The target was a GNAT family N-acetyltransferase from Actinomycetes.

Target sequence: MVRASWASAARSTTEPPGRRAPEARTAAAAACATTRTPSSVTAAGARSPDPGAAGDFEIVRVGYGHPDAALLIEQVQEEYVARYGSRDETPLDPLMFEPPSGSFFVGYLAGHPVATGAWRRSTVEAFGSTESAEIKRMYVAPPAQRRGLARRMLAHLERTAAASGARSLVLETGTAQPEAIALYVSAGYTPVPGFGYYRDQPESRCFARSLTPPAERA

Starting minibinder sequence: GLEFFREIFGMSEEQVEELFERLGMDLEEFNFNREDFERLFDRMEENGIVFPLQDIETIHSILNGRRQ

The predicted pose of the binder on its target:
Amino acid sequence: MVRASWASAARSTTEPPGRRAPEARTAAAAACATTRTPSSVTAAGARSPDPGAAGDFEIVRVGYGHPDAALLIEQVQEEYVARYGSRDETPLDPLMFEPPSGSFFVGYLAGHPVATGAWRRSTVEAFGSTESAEIKRMYVAPPAQRRGLARRMLAHLERTAAASGARSLVLETGTAQPEAIALYVSAGYTPVPGFGYYRDQPESRCFARSLTPPAERA
Amino acid sequence: GLEFFREIFGMSEEQVEELFERLGMDLEEFNFNREDFERLFDRMEENGIVFPLQDIETIHSILNGRRQ
């Protein structure tokens, strides 16, 4: 049986959570563009005409408190209830992904919020540097899957983390998510020593990738 | 080869064979390069194996009934 989940575990042993940037206004200000569409995922995501339909996929940075982010986070909770019988009740610091220390993104397909992804700066050492960022909160809603959107979100996280000065991306996942492992390996990530809160769990797998400067071509 | 699936994916040889059969992929043609893993992910996604991707902290919390 195959389970899907991206692990972005806790930081190294000494790093406390709860780092804060000044709070942006609630998601209303960030959402005032075209992201107010309440109907979502069911129309287009039920079936794609082909993988190329992802060409109308747009990734937008939002505050973690943005209504579209909250909608997608609730969808993840509903999936967990359906699959595991309970919600994840781990508290989140909504400022964890505020610039410059992080970024949170929502992906829109034909104006409907269908995907998330985020990174936060980290001090995990990879490739000889502690200038790293950790991937977190990767999600693609089931109706929007089969369109390469996870790969596109990952590429976006790589570009934006590199633009912030990160020299590497790191992540924690697990053997319960073989599709996540396949995705990261396909994208050039390599295994690294365990970090994060769950690093001693036998199912934990940590990966990293060196971020290439955009100087070659963007 | 197959030791990569065991060490990194935590899958036995039987589990790998079952997965490739389910995906309609030929294990003998798998060369363990990045393109092959991209194809593997795509076939998993096409076959509905890709669930909501979430943090391992979330899964561990749910399965253990503990929170941080």

All structures and binding outcomes described here were computed rather than measured.

## Step 1: E38S

Binder Glu38, in helix 3, formed a salt bridge with target Arg151. The predicted outcome of E38S was an improvement in binding, and the variant became the reference, the design against which further edits were compared. In a shifted pose, Ser38 hydrogen-bonded to Arg151 through both backbone and side chain, suggesting that a small polar residue allowed a closer fit.

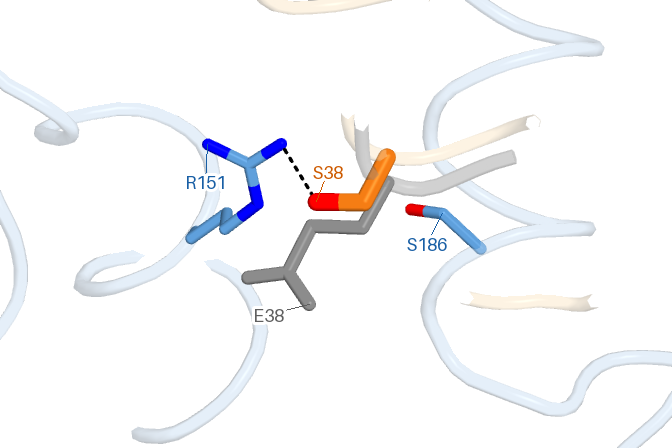
E38S is shown with the old side chain in gray, the new one in orange, and target Arg151 and Ser186 in blue. Dashes in these pictures mark polar contacts in a single prediction; the text counts only contacts that most of the models share.

## Step 2: F41M and Q54K

Binder Phe41, in helix 3, lay against target Arg151, Glu179, Ala182 and Leu183, while binder loop residue Gln54 only grazed the target. The double variant was predicted to bind far worse and was dropped. It could not be placed reliably, so neither lost aromatic packing nor added charge could be singled out.

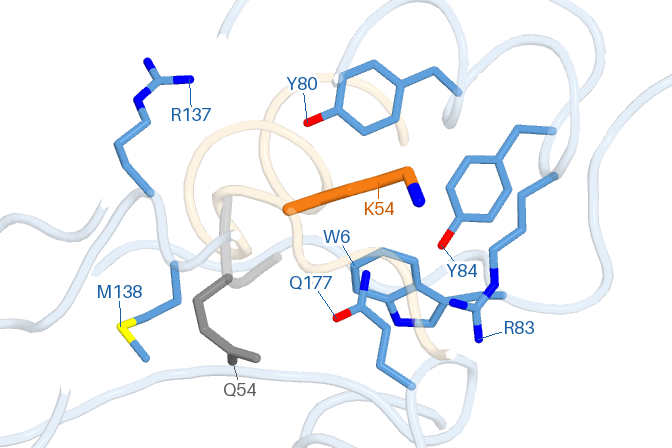
Q54K is overlaid on the reference pose near target Tyr80, Arg137 and Gln177.

## Step 3: V50R

Val50, in the binder loop, contacted target Gln145 and Glu179. Relative to the reference, V50R was predicted to be highly detrimental and was rejected. The binder adopted a different pose, with Arg50 merely brushing target Glu79 and Arg83. The original site probably could not accommodate a long, charged side chain.

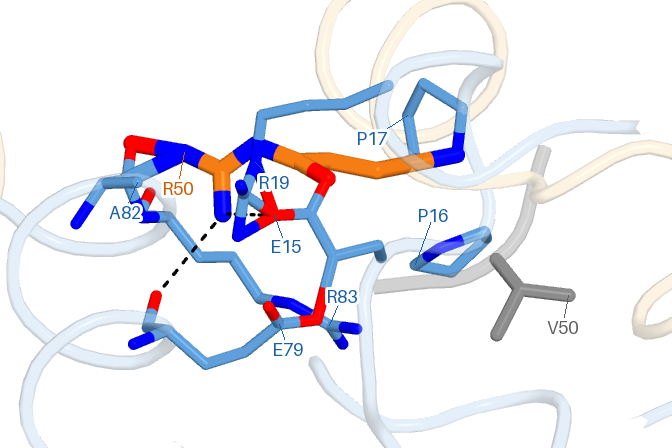
V50R is shown near target Glu79 and Arg83, with the old binder overlaid on the new pose.

## Step 4: V50N

The same binder valine, beside target Gln145 and Glu179, was changed to asparagine. V50N was computed to be about neutral, and Val50 stayed. Asn50 hydrogen-bonded to Gln145 and binder Leu63 reached target Tyr84, but binder Leu53 lost its backbone hydrogen bond to target Met138. These changes may have cancelled out.

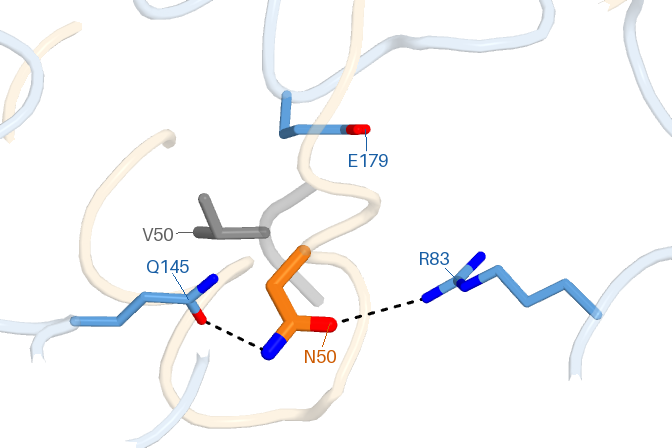
V50N is shown with target Arg83, Gln145 and Glu179.

## Step 5: E57D

Binder Glu57, in helix 4, had no persistent target contact. E57D left predicted binding essentially unchanged from the reference and was not retained. Asp57 formed a salt bridge with target Lys136 and touched target Tyr198; the contacts did not explain why this brought no gain.

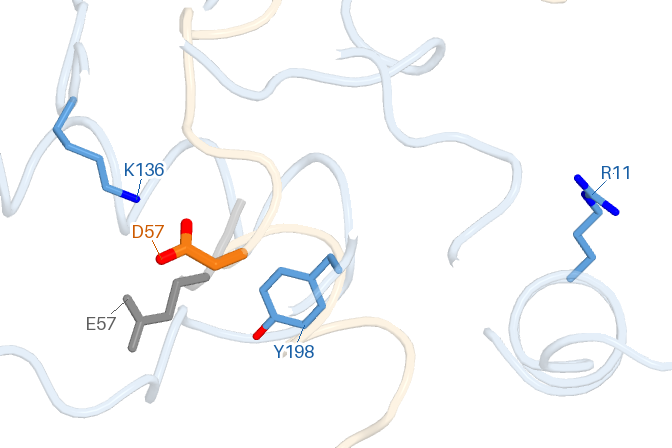
E57D is shown with target Arg11, Lys136 and Tyr198.

## Step 6: F37N and S38A

In binder helix 3, Phe37 rested on target Val185 and Ser186, and its neighbour Ser38 hydrogen-bonded to target Arg151. The predicted outcome of the pair was a large loss, and it was discarded. No dependable pose emerged. Removal of the ring, the hydroxyl or both could have been responsible.

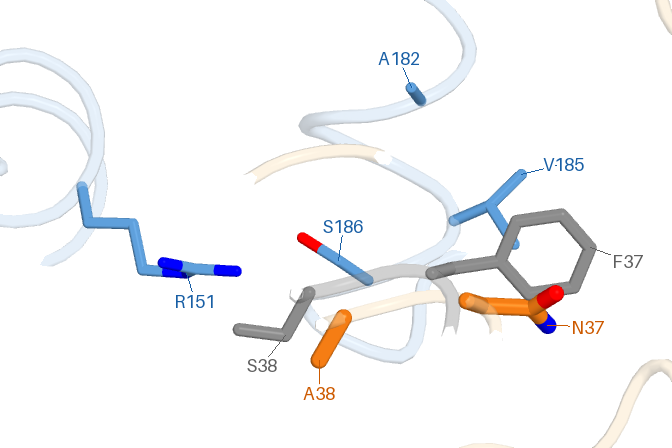
F37N and S38A are shown with target Arg151, Val185 and Ser186.

## Step 7: F37I

Binder Phe37, which covered target Val185 and Ser186, was next edited alone. The F37I variant bound worse in the model and was set aside. Ile37 kept both contacts and added target Ala182, but binder Leu40 lost its own contact with Ala182. The branched side chain may have seated the helix less well than the ring.

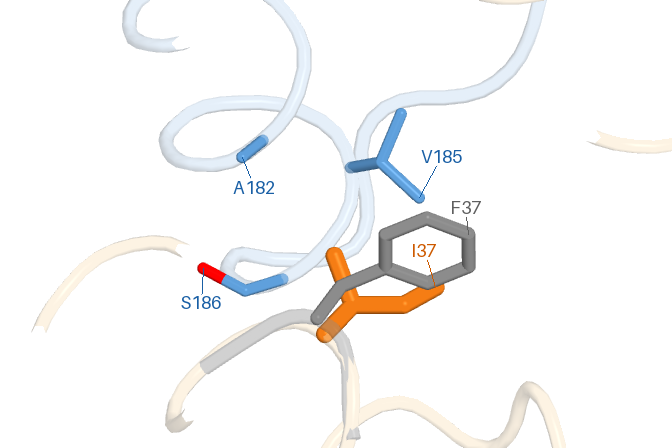
F37I is shown with target Ala182, Val185 and Ser186.

## Step 8: F9Y and R34S

Binder Phe9, in helix 1, covered target Pro178, Ile181 and Ala182. Binder Arg34, in helix 3, touched target Ser186 and Gly188, near the like charge of target Arg209. Together the edits were predicted to be strongly detrimental and were rejected. The pose was uncertain, leaving the cause open, although a hydroxyl might suit the nonpolar patch poorly.

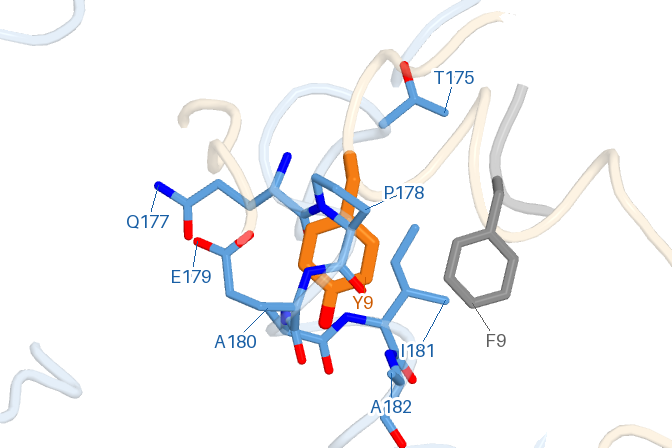
F9Y is overlaid on the reference pose near target Pro178, Ile181 and Ala182.

## Step 9: E7W

Binder Glu7, in helix 1, hydrogen-bonded through its backbone to target Arg205. E7W gave a weaker predicted binder and was not kept. Trp7 preserved that bond and lay against target Pro191 and Arg205, but contacts rearranged elsewhere, with binder Met11 leaving target Pro178. The shift, or the loss of negative charge near Arg205, may have outweighed the added packing.

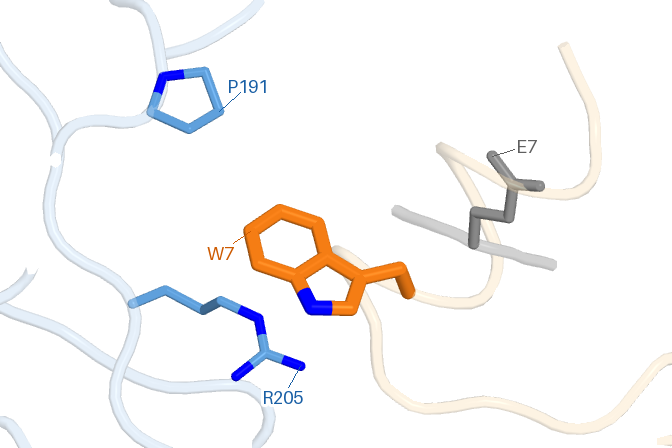
E7W is shown with target Pro191 and Arg205.

## Step 10: M44Q

Binder Met44, in helix 3, contacted target Pro178 and Glu179. M44Q was a predicted regression from the reference and was dropped. Gln44 retained only the Glu179 contact, suggesting that the proline ring was better matched by a nonpolar partner.

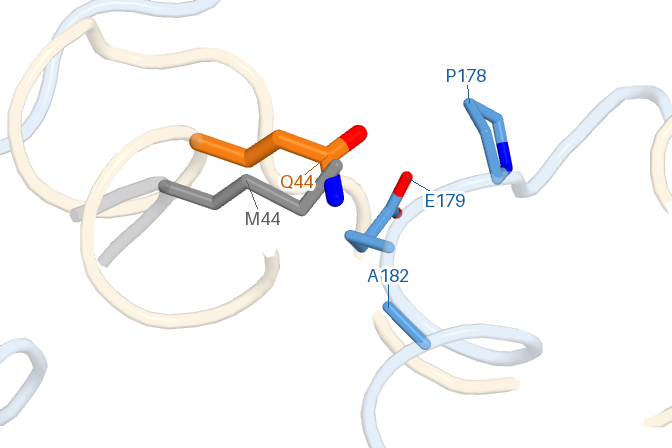
M44Q is shown with target Pro178, Glu179 and Ala182.

## Step 11: I56F

Binder Ile56, in helix 4, sat against target strand residues Glu172 and Thr173. The computed outcome of I56F was improved binding, and this variant became the reference. Phe56 kept those contacts and extended to target Gly174, Tyr198, Gln201, Glu203 and Ser204, apparently filling space that isoleucine had left open. As the pose shifted, binder Pro52 and Leu63 met target Tyr80 and Tyr84, respectively, and binder His60 hydrogen-bonded to target Gln201.

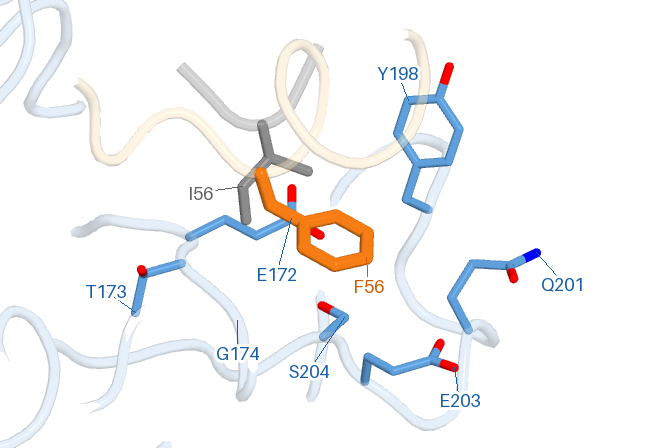
I56F is shown with target Glu172, Thr173, Tyr198, Gln201 and Ser204.

## Step 12: E46D

The backbone of binder Glu46, in helix 3, hydrogen-bonded to target Arg146. The E46D variant was expected to bind about equally well, and the reference stood. Asp46 instead packed against Arg146 and formed a salt bridge with it, plausibly an even exchange.

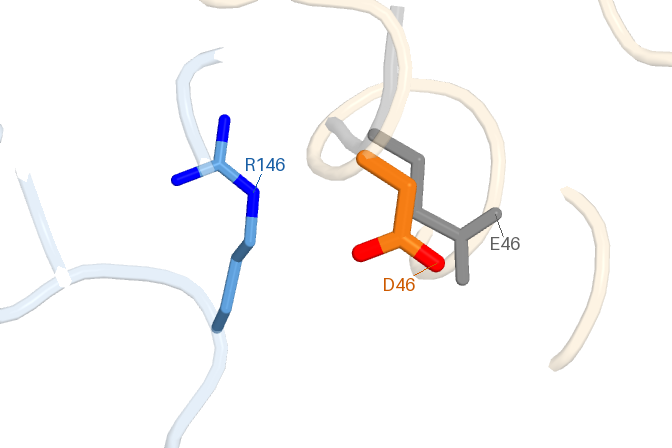
E46D is shown with target Arg146.

## Step 13: E45S and I49M

Binder Glu45, in helix 3, hydrogen-bonded with target Arg146, and binder loop residue Ile49 touched target Glu179. Relative to the reference, the pair was predicted to be severely detrimental and was discarded. Weakened bonding to Arg146 was one possible cause, but no trustworthy pose was available to support it.

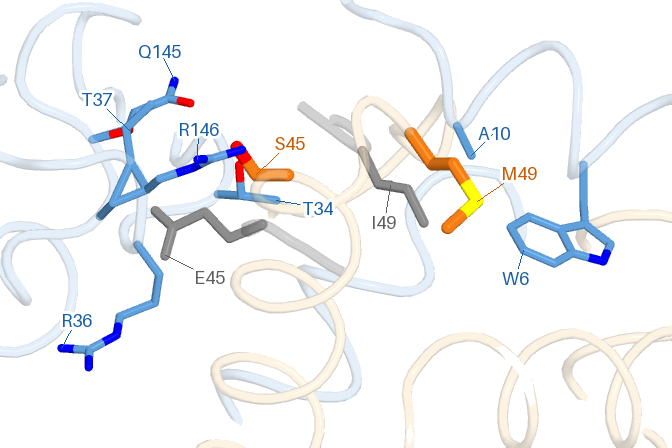
E45S and I49M are overlaid on the reference pose near target Gln145 and Arg146.

## Step 14: E7R

Binder Glu7, with its backbone bond to target Arg205, was changed to arginine. E7R yielded a far weaker predicted binder and was rejected. The bond persisted, while binder Pro52 lost contact with target Tyr80. Repulsion from Arg205 would fit both edits here, since reversing the charge appeared costlier than removing it.

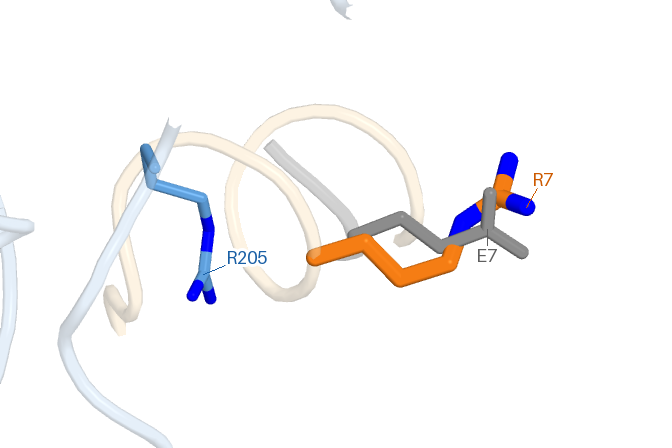
E7R is shown with target Arg205.

## Step 15: E45P and P52M

Binder Glu45 engaged target Arg146, and binder loop residue Pro52 lay against target Glu79, Tyr80 and Tyr139. The combination was a modelled regression and was not carried forward. Pro45 made no lasting contact, and Met52 moved to target Arg83 and Gln177. Adding a proline to the helix or removing one from the loop may have disturbed the backbone.

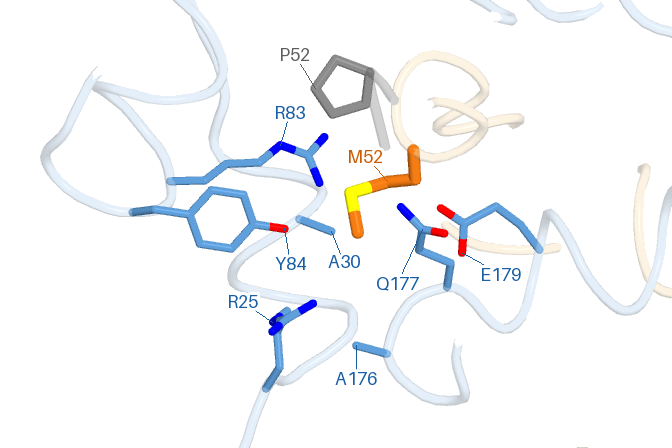
P52M is shown with target Arg83, Tyr84 and Gln177.

## Step 16: F9M and D42A

Binder Phe9 occupied the patch around target Ile181, and binder Asp42, in helix 3, formed a salt bridge with target Arg151. The predicted outcome was a large loss of binding, so both residues stayed. The variant had no well-defined pose, and the effects of removing the ring and the charge could not be separated.

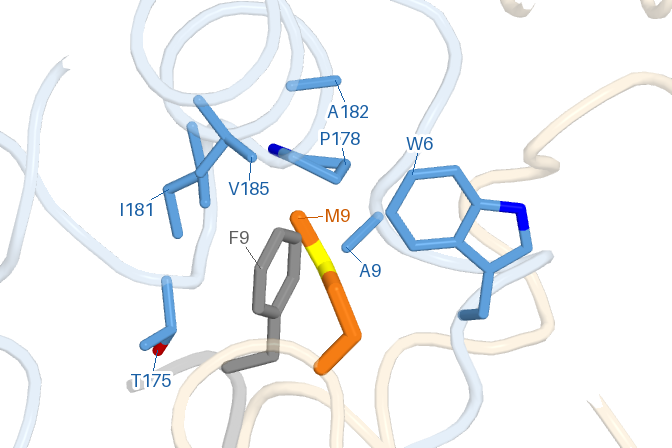
F9M is shown with target Pro178, Ile181 and Ala182.

## Step 17: L40V and D42E

Binder Leu40, in helix 3, touched target Ala182, while binder Asp42 paired with target Arg151. This variant was predicted to bind much worse and was dropped. Val40 scarcely reached Ala182, and Glu42 held no stable contact. Both edits preserved chemical character, so side-chain length probably mattered at one or both positions.

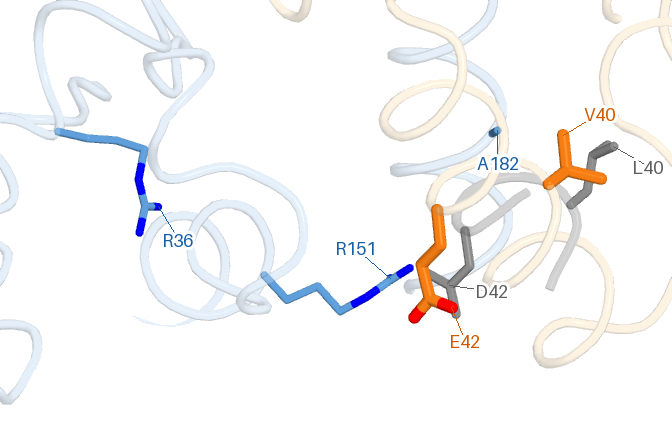
D42E and L40V are shown with target Arg36, Arg151 and Ala182.

## Step 18: Q54M and I59L

In the reference, binder Gln54 touched target Ala180 and hydrogen-bonded to target Tyr184. Binder Ile59, in helix 4, contacted target Tyr80, Tyr84 and Gln177. The pair was predicted to benefit binding and was adopted. Met54 settled against Tyr80, Tyr84 and Gln177, with a backbone hydrogen bond to Gln177, while Leu59 met target Tyr84 and Ala176. Nonpolar packing around the tyrosines may have outweighed the loss of the bond between binder His60 and target Gln201, though neither edit could be credited alone.

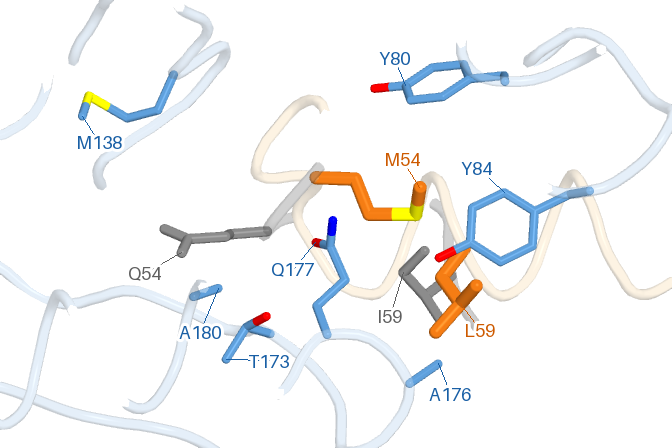
Q54M and I59L are shown with target Tyr80, Tyr84, Ala176 and Gln177.

## Final design and target preferences

The best design carried E38S, Q54M, I56F and I59L. It was predicted to bind far better than the start, with a confidently modelled interface.

Final sequence: GLEFFREIFGMSEEQVEELFERLGMDLEEFNFNREDFSRLFDRMEENGIVFPLMDFETLHSILNGRRQ

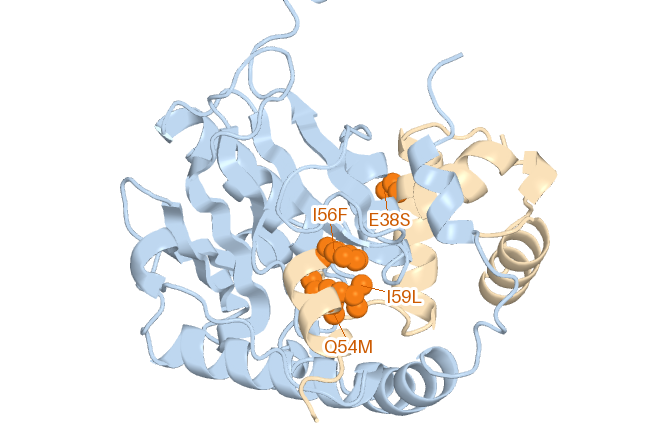
The final complex is shown with the target in pale blue, the binder in pale orange and the side chains that differ from the start as orange spheres.

The predictions favored nonpolar coverage of the target helix spanning Pro178 to Ser186, supplied by binder Phe9, Phe37, Leu40, Phe41 and Met44. Single edits supported the ring at 37 and methionine at 44, whereas the others were changed only in pairs. The target's arginines were best met by polar or acidic binder residues: Ser38 and probably Asp42 at Arg151, Glu7 near Arg205, and probably Glu45 at Arg146.

In the binder loop and helix 4, the predictions favored an aromatic ring at 56 against the target strands, and Met54 together with Leu59 around target Tyr80 and Tyr84. Binder position 50 tolerated valine or asparagine, and positions 46 and 57 tolerated either acid, with no evident gain from new salt bridges. The predictions disfavored arginine at binder positions 7 and 50, tryptophan at 7, isoleucine at 37 and glutamine at 44, as well as every tested pair of edits that involved helix 3.